Side-chain edits to a nanobody against a Micromonosporaceae serine/threonine protein kinase

The target is a Micromonosporaceae protein annotated as a serine/threonine protein kinase, possibly a single domain of it. The site lies mainly on β-strands and mixes aromatic, aliphatic and polar side chains. All structures and binding effects described here are inferred by computation, and none has been observed experimentally.

Target sequence: MLSRKALTRIGATAVAVGAALTLTPGQAQAAYTPQGVCGSDYYVQRSHGLSGARVYLLYNGSYNCVVAIKTSSVGTPTRITAGLQVEGQGWALDTGLYRYYAGPVKARAAGKCVRFFGYHGGENYTSPWGNCG

Starting nanobody sequence: QVQLQESGGGLVQPGGSLRLSCAASGDISKFNFQGWYRQSPGKQRELVATIVNDMPSPHVYSVKGRFTISRENAKNAWYLQMNSLKPEDTGVYYCHAFRFDEPASWGQGTQVTVSS

The predicted pose of the binder on its target:
Amino acid sequence: MLSRKALTRIGATAVAVGAALTLTPGQAQAAYTPQGVCGSDYYVQRSHGLSGARVYLLYNGSYNCVVAIKTSSVGTPTRITAGLQVEGQGWALDTGLYRYYAGPVKARAAGKCVRFFGYHGGENYTSPWGNCG
Amino acid sequence: QVQLQESGGGLVQPGGSLRLSCAASGDISKFNFQGWYRQSPGKQRELVATIVNDMPSPHVYSVKGRFTISRENAKNAWYLQMNSLKPEDTGVYYCHAFRFDEPASWGQGTQVTVSS
């Protein structure tokens, strides 16, 4: 199982070349980037800062995706939450003690508005409704 | 805005127990997130334990198995039972709560000191 909250353990498995391979800029950046978590066909629509993290809403033409990515205590488990709500539905949430990020939380809204939620470090944020296409 | 007030802190010997209480001025059944943070001297505030959508979870690995969070909706209160206390647990303990679409509420803190 590839953990969505962990930097890939590429370096841990490789000997002389593995440390260099585990830290290829593309893979490391993908593990810490909104597109790396949500998928390369997603683009950031909105984002908001939290205490030691940033929460992002992305869209790929069909699906919305929310990810909250840590900027402090990176690699140390802390409670972090990403949430996505489609108009007329309840919240879809991913919350836990994570090293790197929460999410992806994905949903198709089919012409309905969405909003997103993030929590880290004692700070929460809920976006206005938007992205109604 | 719901107001939160901690109680139950104090001085205790290593290996001892304390029960912290957080009393809320309003209906706690509306919260999506309830919990406890602590701040030790010289360190950043850290989340100790939480209830998220009625599911309890300890958060700091060093307290796993020693601290238990619980709540009583009828009393508008939740609790942190702290067992097998260590000097490293010394700090100010804050209760913390929010609904997903409202800013978080914080208590003013209660001191816990674990010392021989």

Numbering is sequential along each chain and follows no antibody scheme. Initially, the binder's CDR3 loop lies across target Trp91, Leu93, Phe117 and Tyr119, with backbone hydrogen bonds to target Asn124 and Thr126, while CDR1 and CDR2 meet target Arg79. Each candidate is made by editing the incumbent, the best binder so far, and is compared with it.

With F33E, F100V and E102S, the first candidate scores far below the starting design. In the incumbent, CDR1 Phe33 rests on target Arg79 and Tyr119, CDR3 Phe100 covers target Trp91, Leu93 and Phe117, and the Glu102 backbone bonds to target Asn124. The candidate cannot be placed reliably. Losing two aromatic rings is a plausible cause, although no edit is isolated.

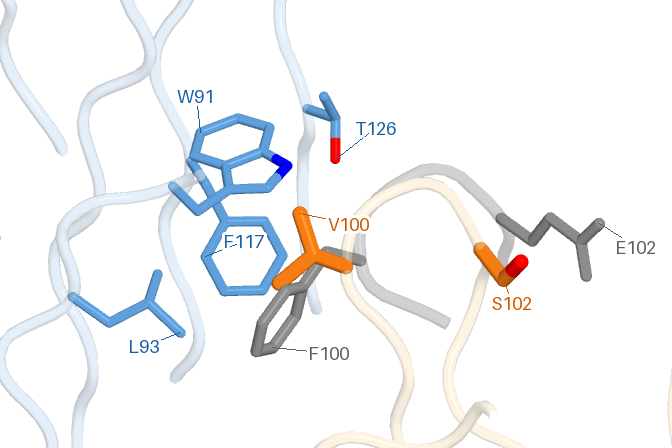
F100V and E102S near target Trp91, Leu93, Phe117 and Thr126, with old side chains gray, new ones orange and target residues blue. Here and below, any dashes link polar atoms that lie close in one sampled model; a bond that most other predictions lack is treated as absent in the text.

S57N, F100L and P103N together are predicted to diminish binding greatly. CDR2 Ser57 originally hydrogen-bonds to target Arg79, and CDR3 Pro103 only grazes target Asn124. No dependable binding mode emerges. Leucine keeps position 100 hydrophobic but lacks a flat ring, which may contribute.

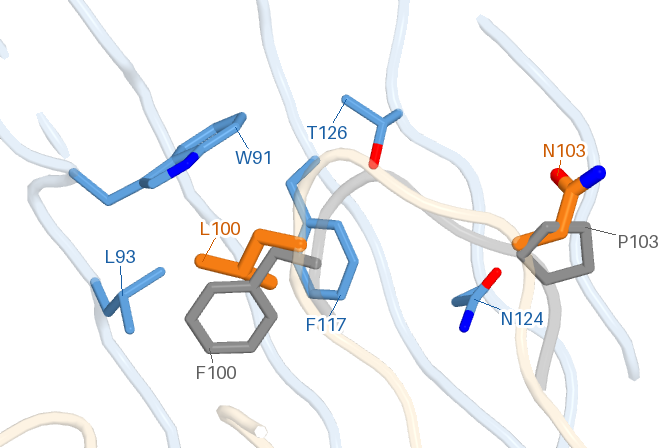
F100L and P103N with target Trp91, Leu93, Phe117 and Asn124.

R99G, in CDR3, yields a better predicted binder. The arginine scarcely reaches target Asn124, whereas the glycine backbone hydrogen-bonds to it, and binder Asp101 gains a salt bridge to target Arg115. Removing a bulky cation may let the loop settle against the strand. Binder Phe33 leaves target Arg79 and Tyr119, and binder Tyr37 loses its bond to target Gly122, evidently at a tolerable cost. R99G is carried forward.

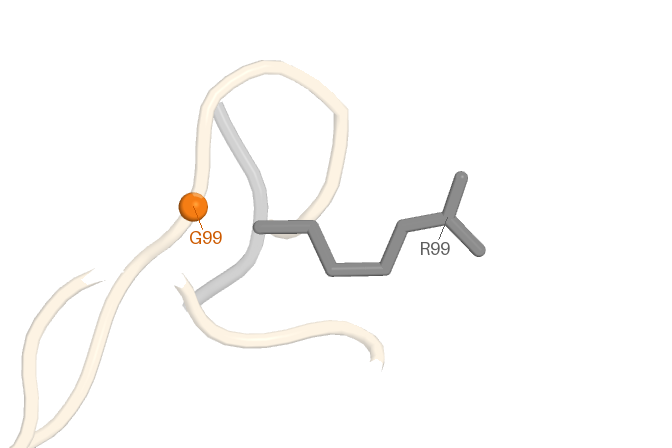
R99G, with no target residue near enough to be drawn.

Under V52I and A104E, the modelled interface deteriorates sharply. CDR2 position 52 trades a faint contact with target Arg79 for packing on Thr95. In CDR3, Glu104 loses alanine's backbone bond to target Asn124 and merely skims target Gly122, Glu123 and Asn124, while binder His96 loses its bond to target Tyr119. Crowding or repulsion between the glutamates could be responsible.

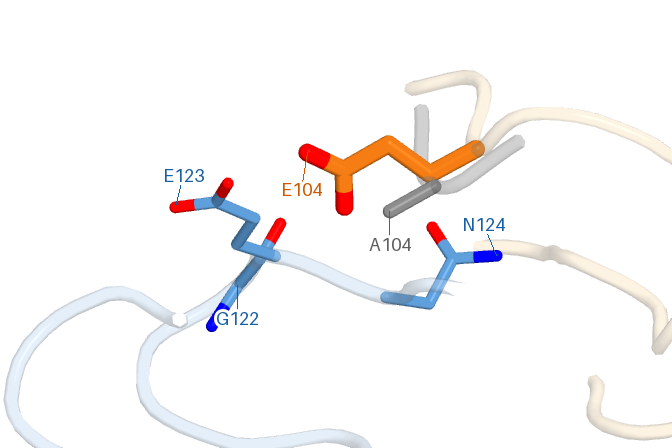
A104E beside target Gly122, Glu123 and Asn124.

The CDR3 pair F98Q and F100L underperforms heavily in silico. The incumbent's Phe98 lies against target Phe117, Tyr119 and Asn124, adjoining the patch under binder Phe100. Replacing both rings probably strips away much of the central packing, and the candidate's position on the target is uncertain.

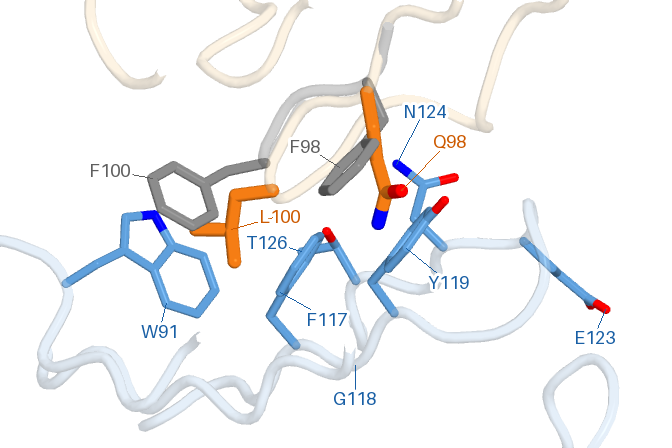
F98Q and F100L laid onto the earlier pose, near target Trp91, Phe117, Tyr119 and Asn124.

F100I alone scores far below the incumbent. Isoleucine still meets target Trp91, Leu93 and Phe117 and keeps the backbone bond to target Thr126, so the contacts do not explain the drop. A branched chain may fit this aromatic surface less closely than a ring.

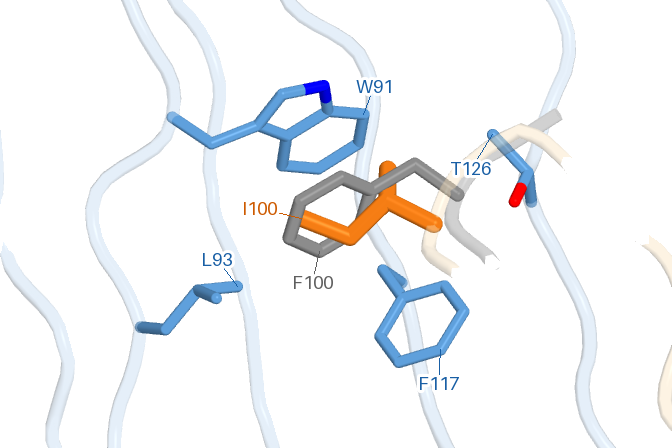
F100I against target Trp91, Leu93, Phe117 and Thr126.

F100P gives a much poorer predicted binder, with no trustworthy placement. Proline removes the aromatic ring, lacks an amide hydrogen and constrains the backbone just where it bonds to target Thr126. Any of these could matter.

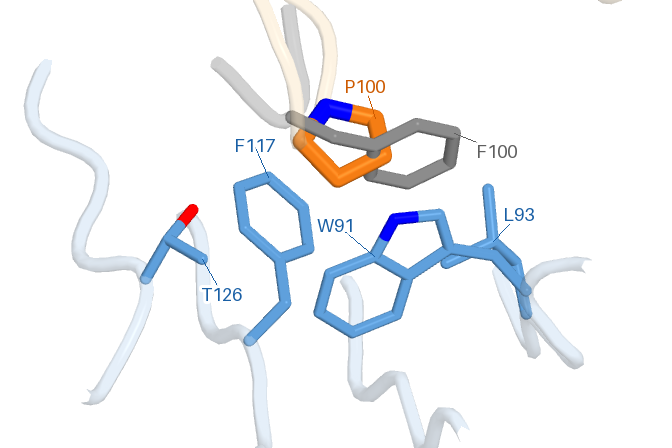
F100P with target Trp91, Leu93, Phe117 and Thr126.

Combining T50V, F98L and D101E is predicted to diminish binding substantially. CDR2 position 50 still brushes target Arg79, Leu98 keeps phenylalanine's partners, and Glu101 preserves the salt bridge to target Arg115. The contacts offer no explanation, though the lost ring at 98 is a possible cause.

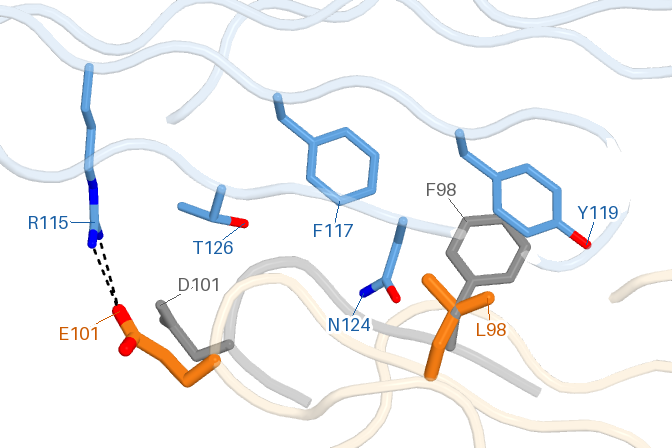
F98L and D101E with target Arg115, Phe117, Tyr119 and Asn124.

A candidate carrying P58S, G99R and D101N scores far below the incumbent. CDR2 Pro58 has no lasting target contact, but the other edits remove the glycine that bonds to target Asn124 and the charge that pairs with target Arg115. The resulting geometry is unresolved. Restoring Arg99 plausibly undoes the earlier gain.

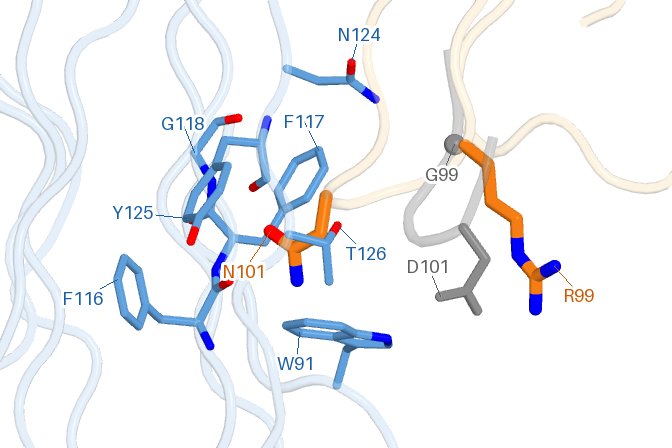
G99R and D101N laid onto the earlier pose, near target Trp91, Phe117, Asn124 and Thr126.

With F31L, P58S and F98Y, the modelled interface improves. Positions 31 in CDR1 and 58 in CDR2 make no persistent target contact before or after. Tyr98 retains the packing on target Phe117, Tyr119 and Asn124, adding a hydroxyl that may suit these partly polar surroundings. The contacts do not reveal which edit helps, and all three are carried forward.

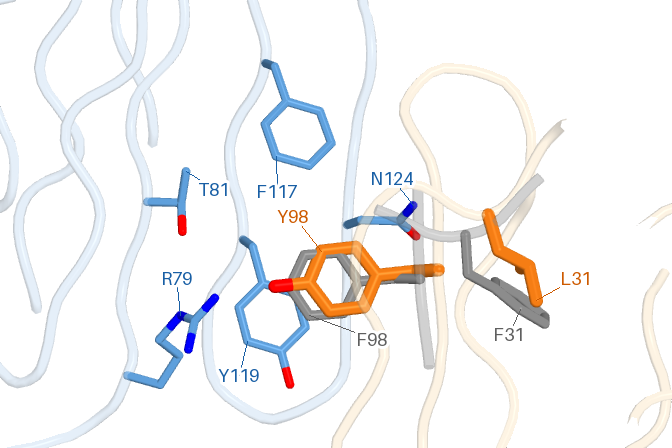
F98Y and F31L, shown with target Arg79, Thr81, Phe117, Tyr119 and Asn124.

F100S underperforms severely in silico. The nanobody adopts a different pose, in which its Ser100 lies against the target's Tyr98 and Tyr101 and makes backbone bonds with the target's Arg99, Tyr100 and Tyr101. A small polar side chain apparently cannot hold CDR3 on the original hydrophobic patch.

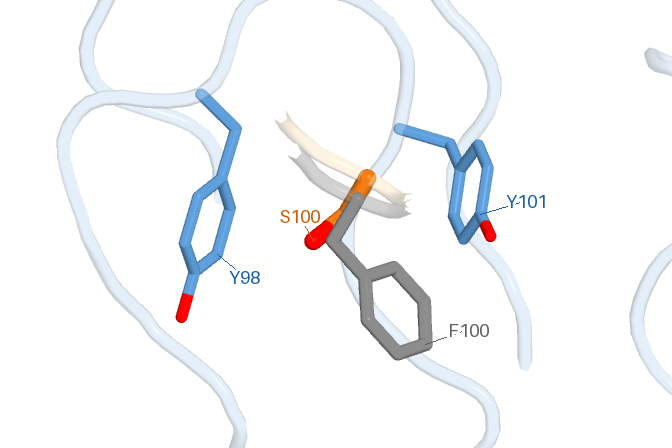
F100S near target Tyr98 and Tyr101, with the old binder laid onto the new pose.

A104L makes a far poorer predicted binder. Leucine presses on target Gly122, but the backbone bond to target Asn124 disappears, as does binder His96's packing on that glycine. Since the Glu104 candidate loses the same bond, size is a likelier shared problem than charge.

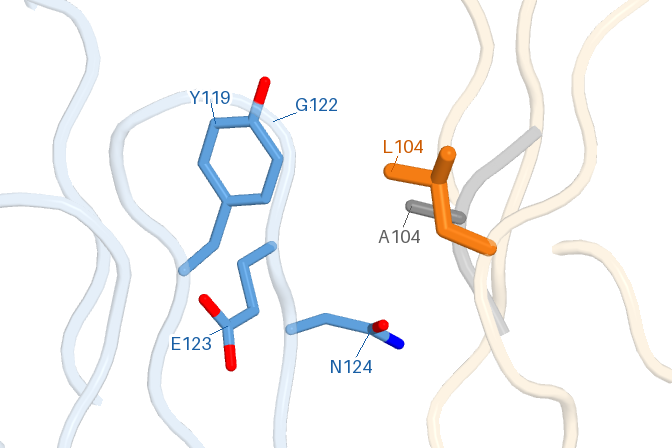
A104L beside target Tyr119, Gly122, Glu123 and Asn124.

H96Y, at the base of CDR3, is predicted to diminish binding strongly. The histidine hydrogen-bonds to target Tyr119 and sits against Gly122, whereas the tyrosine candidate finds no convincing orientation. The longer ring may be unable to reproduce that bond in the available space.

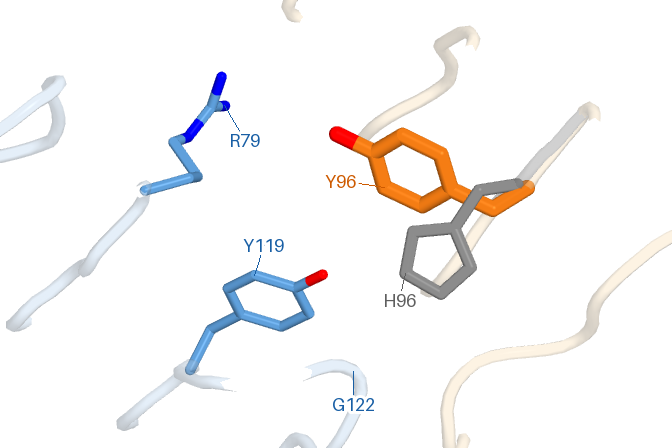
H96Y laid onto the earlier pose, near target Arg79, Tyr119 and Gly122.

When F100V is made alone, the modelled interface deteriorates greatly. Valine keeps target Trp91, Phe117 and the Thr126 backbone bond but no longer reaches Leu93. Binder Phe33 shifts from target Phe117 to Arg79, binder Tyr37 loses its bond to target Tyr119, and binder Tyr98 exchanges packing on target Asn124 for a bond to Thr81. An underfilled patch seems to unsettle its neighbours.

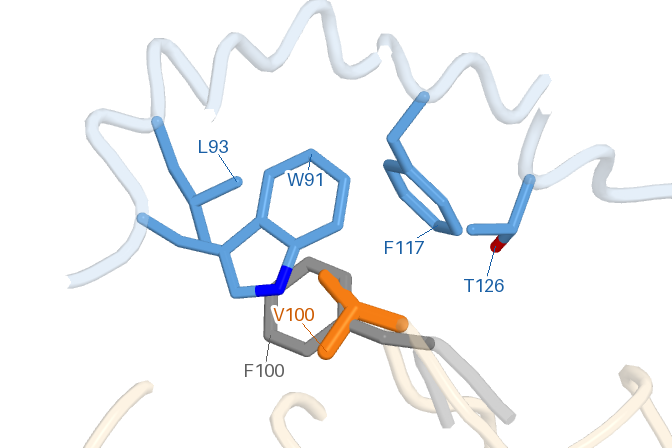
F100V against target Trp91, Leu93, Phe117 and Thr126.

The CDR3 edits D101L and P103K score about level with the incumbent. Leucine gives up the salt bridge and only brushes target Arg115, while lysine, like proline, hardly meets target Asn124. The bridge therefore looks dispensable, unless lysine compensates. Neither edit is kept.

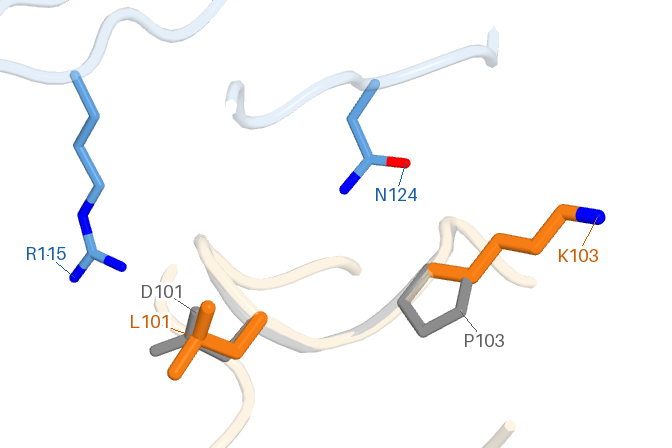
D101L and P103K near target Arg115 and Asn124.

In CDR2, D54W and P56S are predicted to boost binding. Asp54 only skirts target Trp91 and Leu93, but Trp54 packs against both and against Ala92, and hydrogen-bonds to the target Trp91 backbone. An indole suits this strand because it offers a broad nonpolar face and a hydrogen-bond donor. Position 56 has no stable target contact either way, so D54W is the likelier cause, though it is not isolated. Both edits are carried forward.

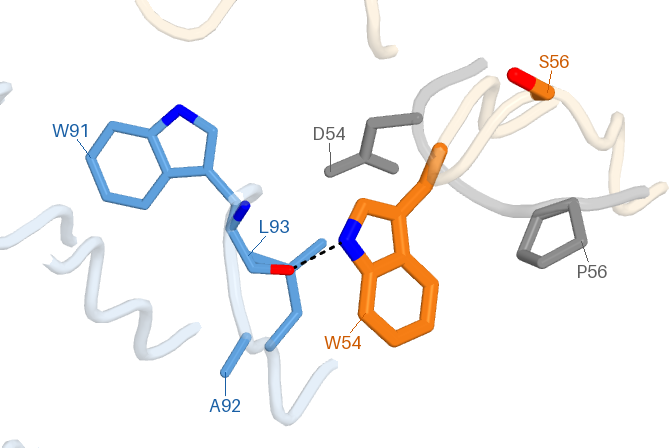
D54W and P56S with target Trp91, Ala92 and Leu93.

Y98R with E102A scores far below the incumbent. A flexible cation replaces the ring lying on target Phe117, Tyr119 and Asn124, and no reliable complex results. Because binder Glu102 bonds to target Asn124 through its backbone, which alanine also offers, suspicion falls mainly on Y98R.

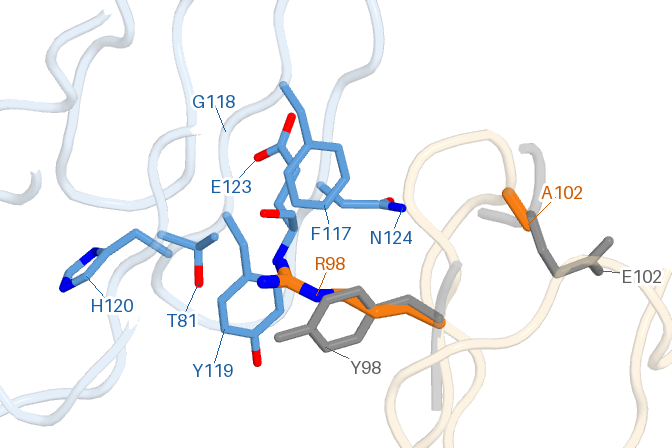
Y98R and E102A laid onto the earlier pose, near target Phe117, Tyr119 and Asn124.

The candidate with D101Y and E102A underperforms in silico. Tyr101 replaces the salt bridge with packing on target Arg115 and hydrogen bonds to target Gln85, Trp91 and Arg115, while Ala102 keeps the backbone bond to target Asn124. These richer contacts do not explain the decline, although removing two negative charges might contribute.

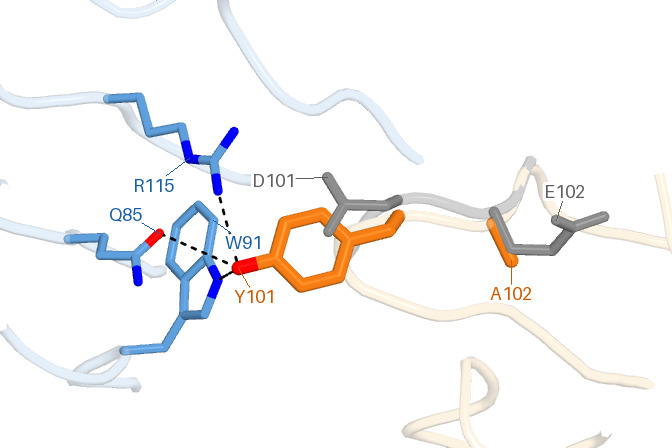
D101Y and E102A with target Gln85, Trp91 and Arg115.

The best design overall carries F31L, D54W, P56S, P58S, F98Y and R99G. It scores far above the starting nanobody, and its interface is predicted with confidence.

Final nanobody sequence: QVQLQESGGGLVQPGGSLRLSCAASGDISKLNFQGWYRQSPGKQRELVATIVNWMSSSHVYSVKGRFTISRENAKNAWYLQMNSLKPEDTGVYYCHAYGFDEPASWGQGTQVTVSS

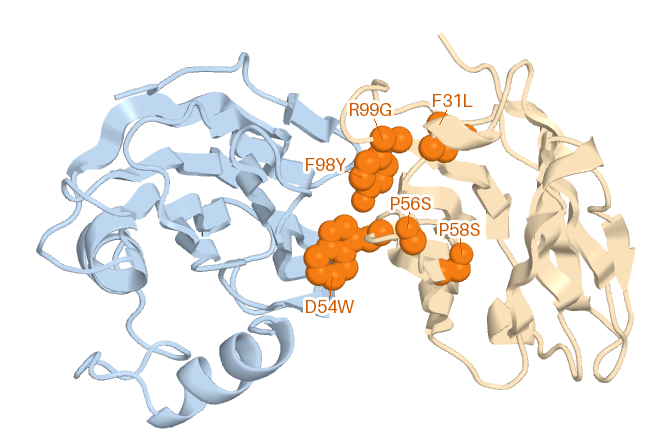
The final complex, with the target pale blue, the binder pale orange and side chains that differ from the start as orange spheres.

The predictions favor aromatic coverage of the target's strands. Binder Phe100, over target Trp91, Leu93 and Phe117, is the clearest preference, since even isoleucine and valine fare far worse. Binder position 98 suits tyrosine or phenylalanine against target Phe117 and Tyr119, and Trp54, introduced alongside Ser56, extends the coverage along target Trp91 to Leu93.

Around this core, the models favor small binder residues, Gly99 and Ala104, whose backbones join that of Glu102 in bonding to target Asn124, and they favor binder His96 for its bond to target Tyr119. Binder Asp101 pairs with target Arg115 but appears more replaceable. Binder Phe33 and framework Tyr37, Leu47, Tyr61 and Trp106 add contacts that are not tested individually. The predictions argue against nonaromatic residues at 98 or 100, arginine at 99, tyrosine at 96 and bulky side chains at 104.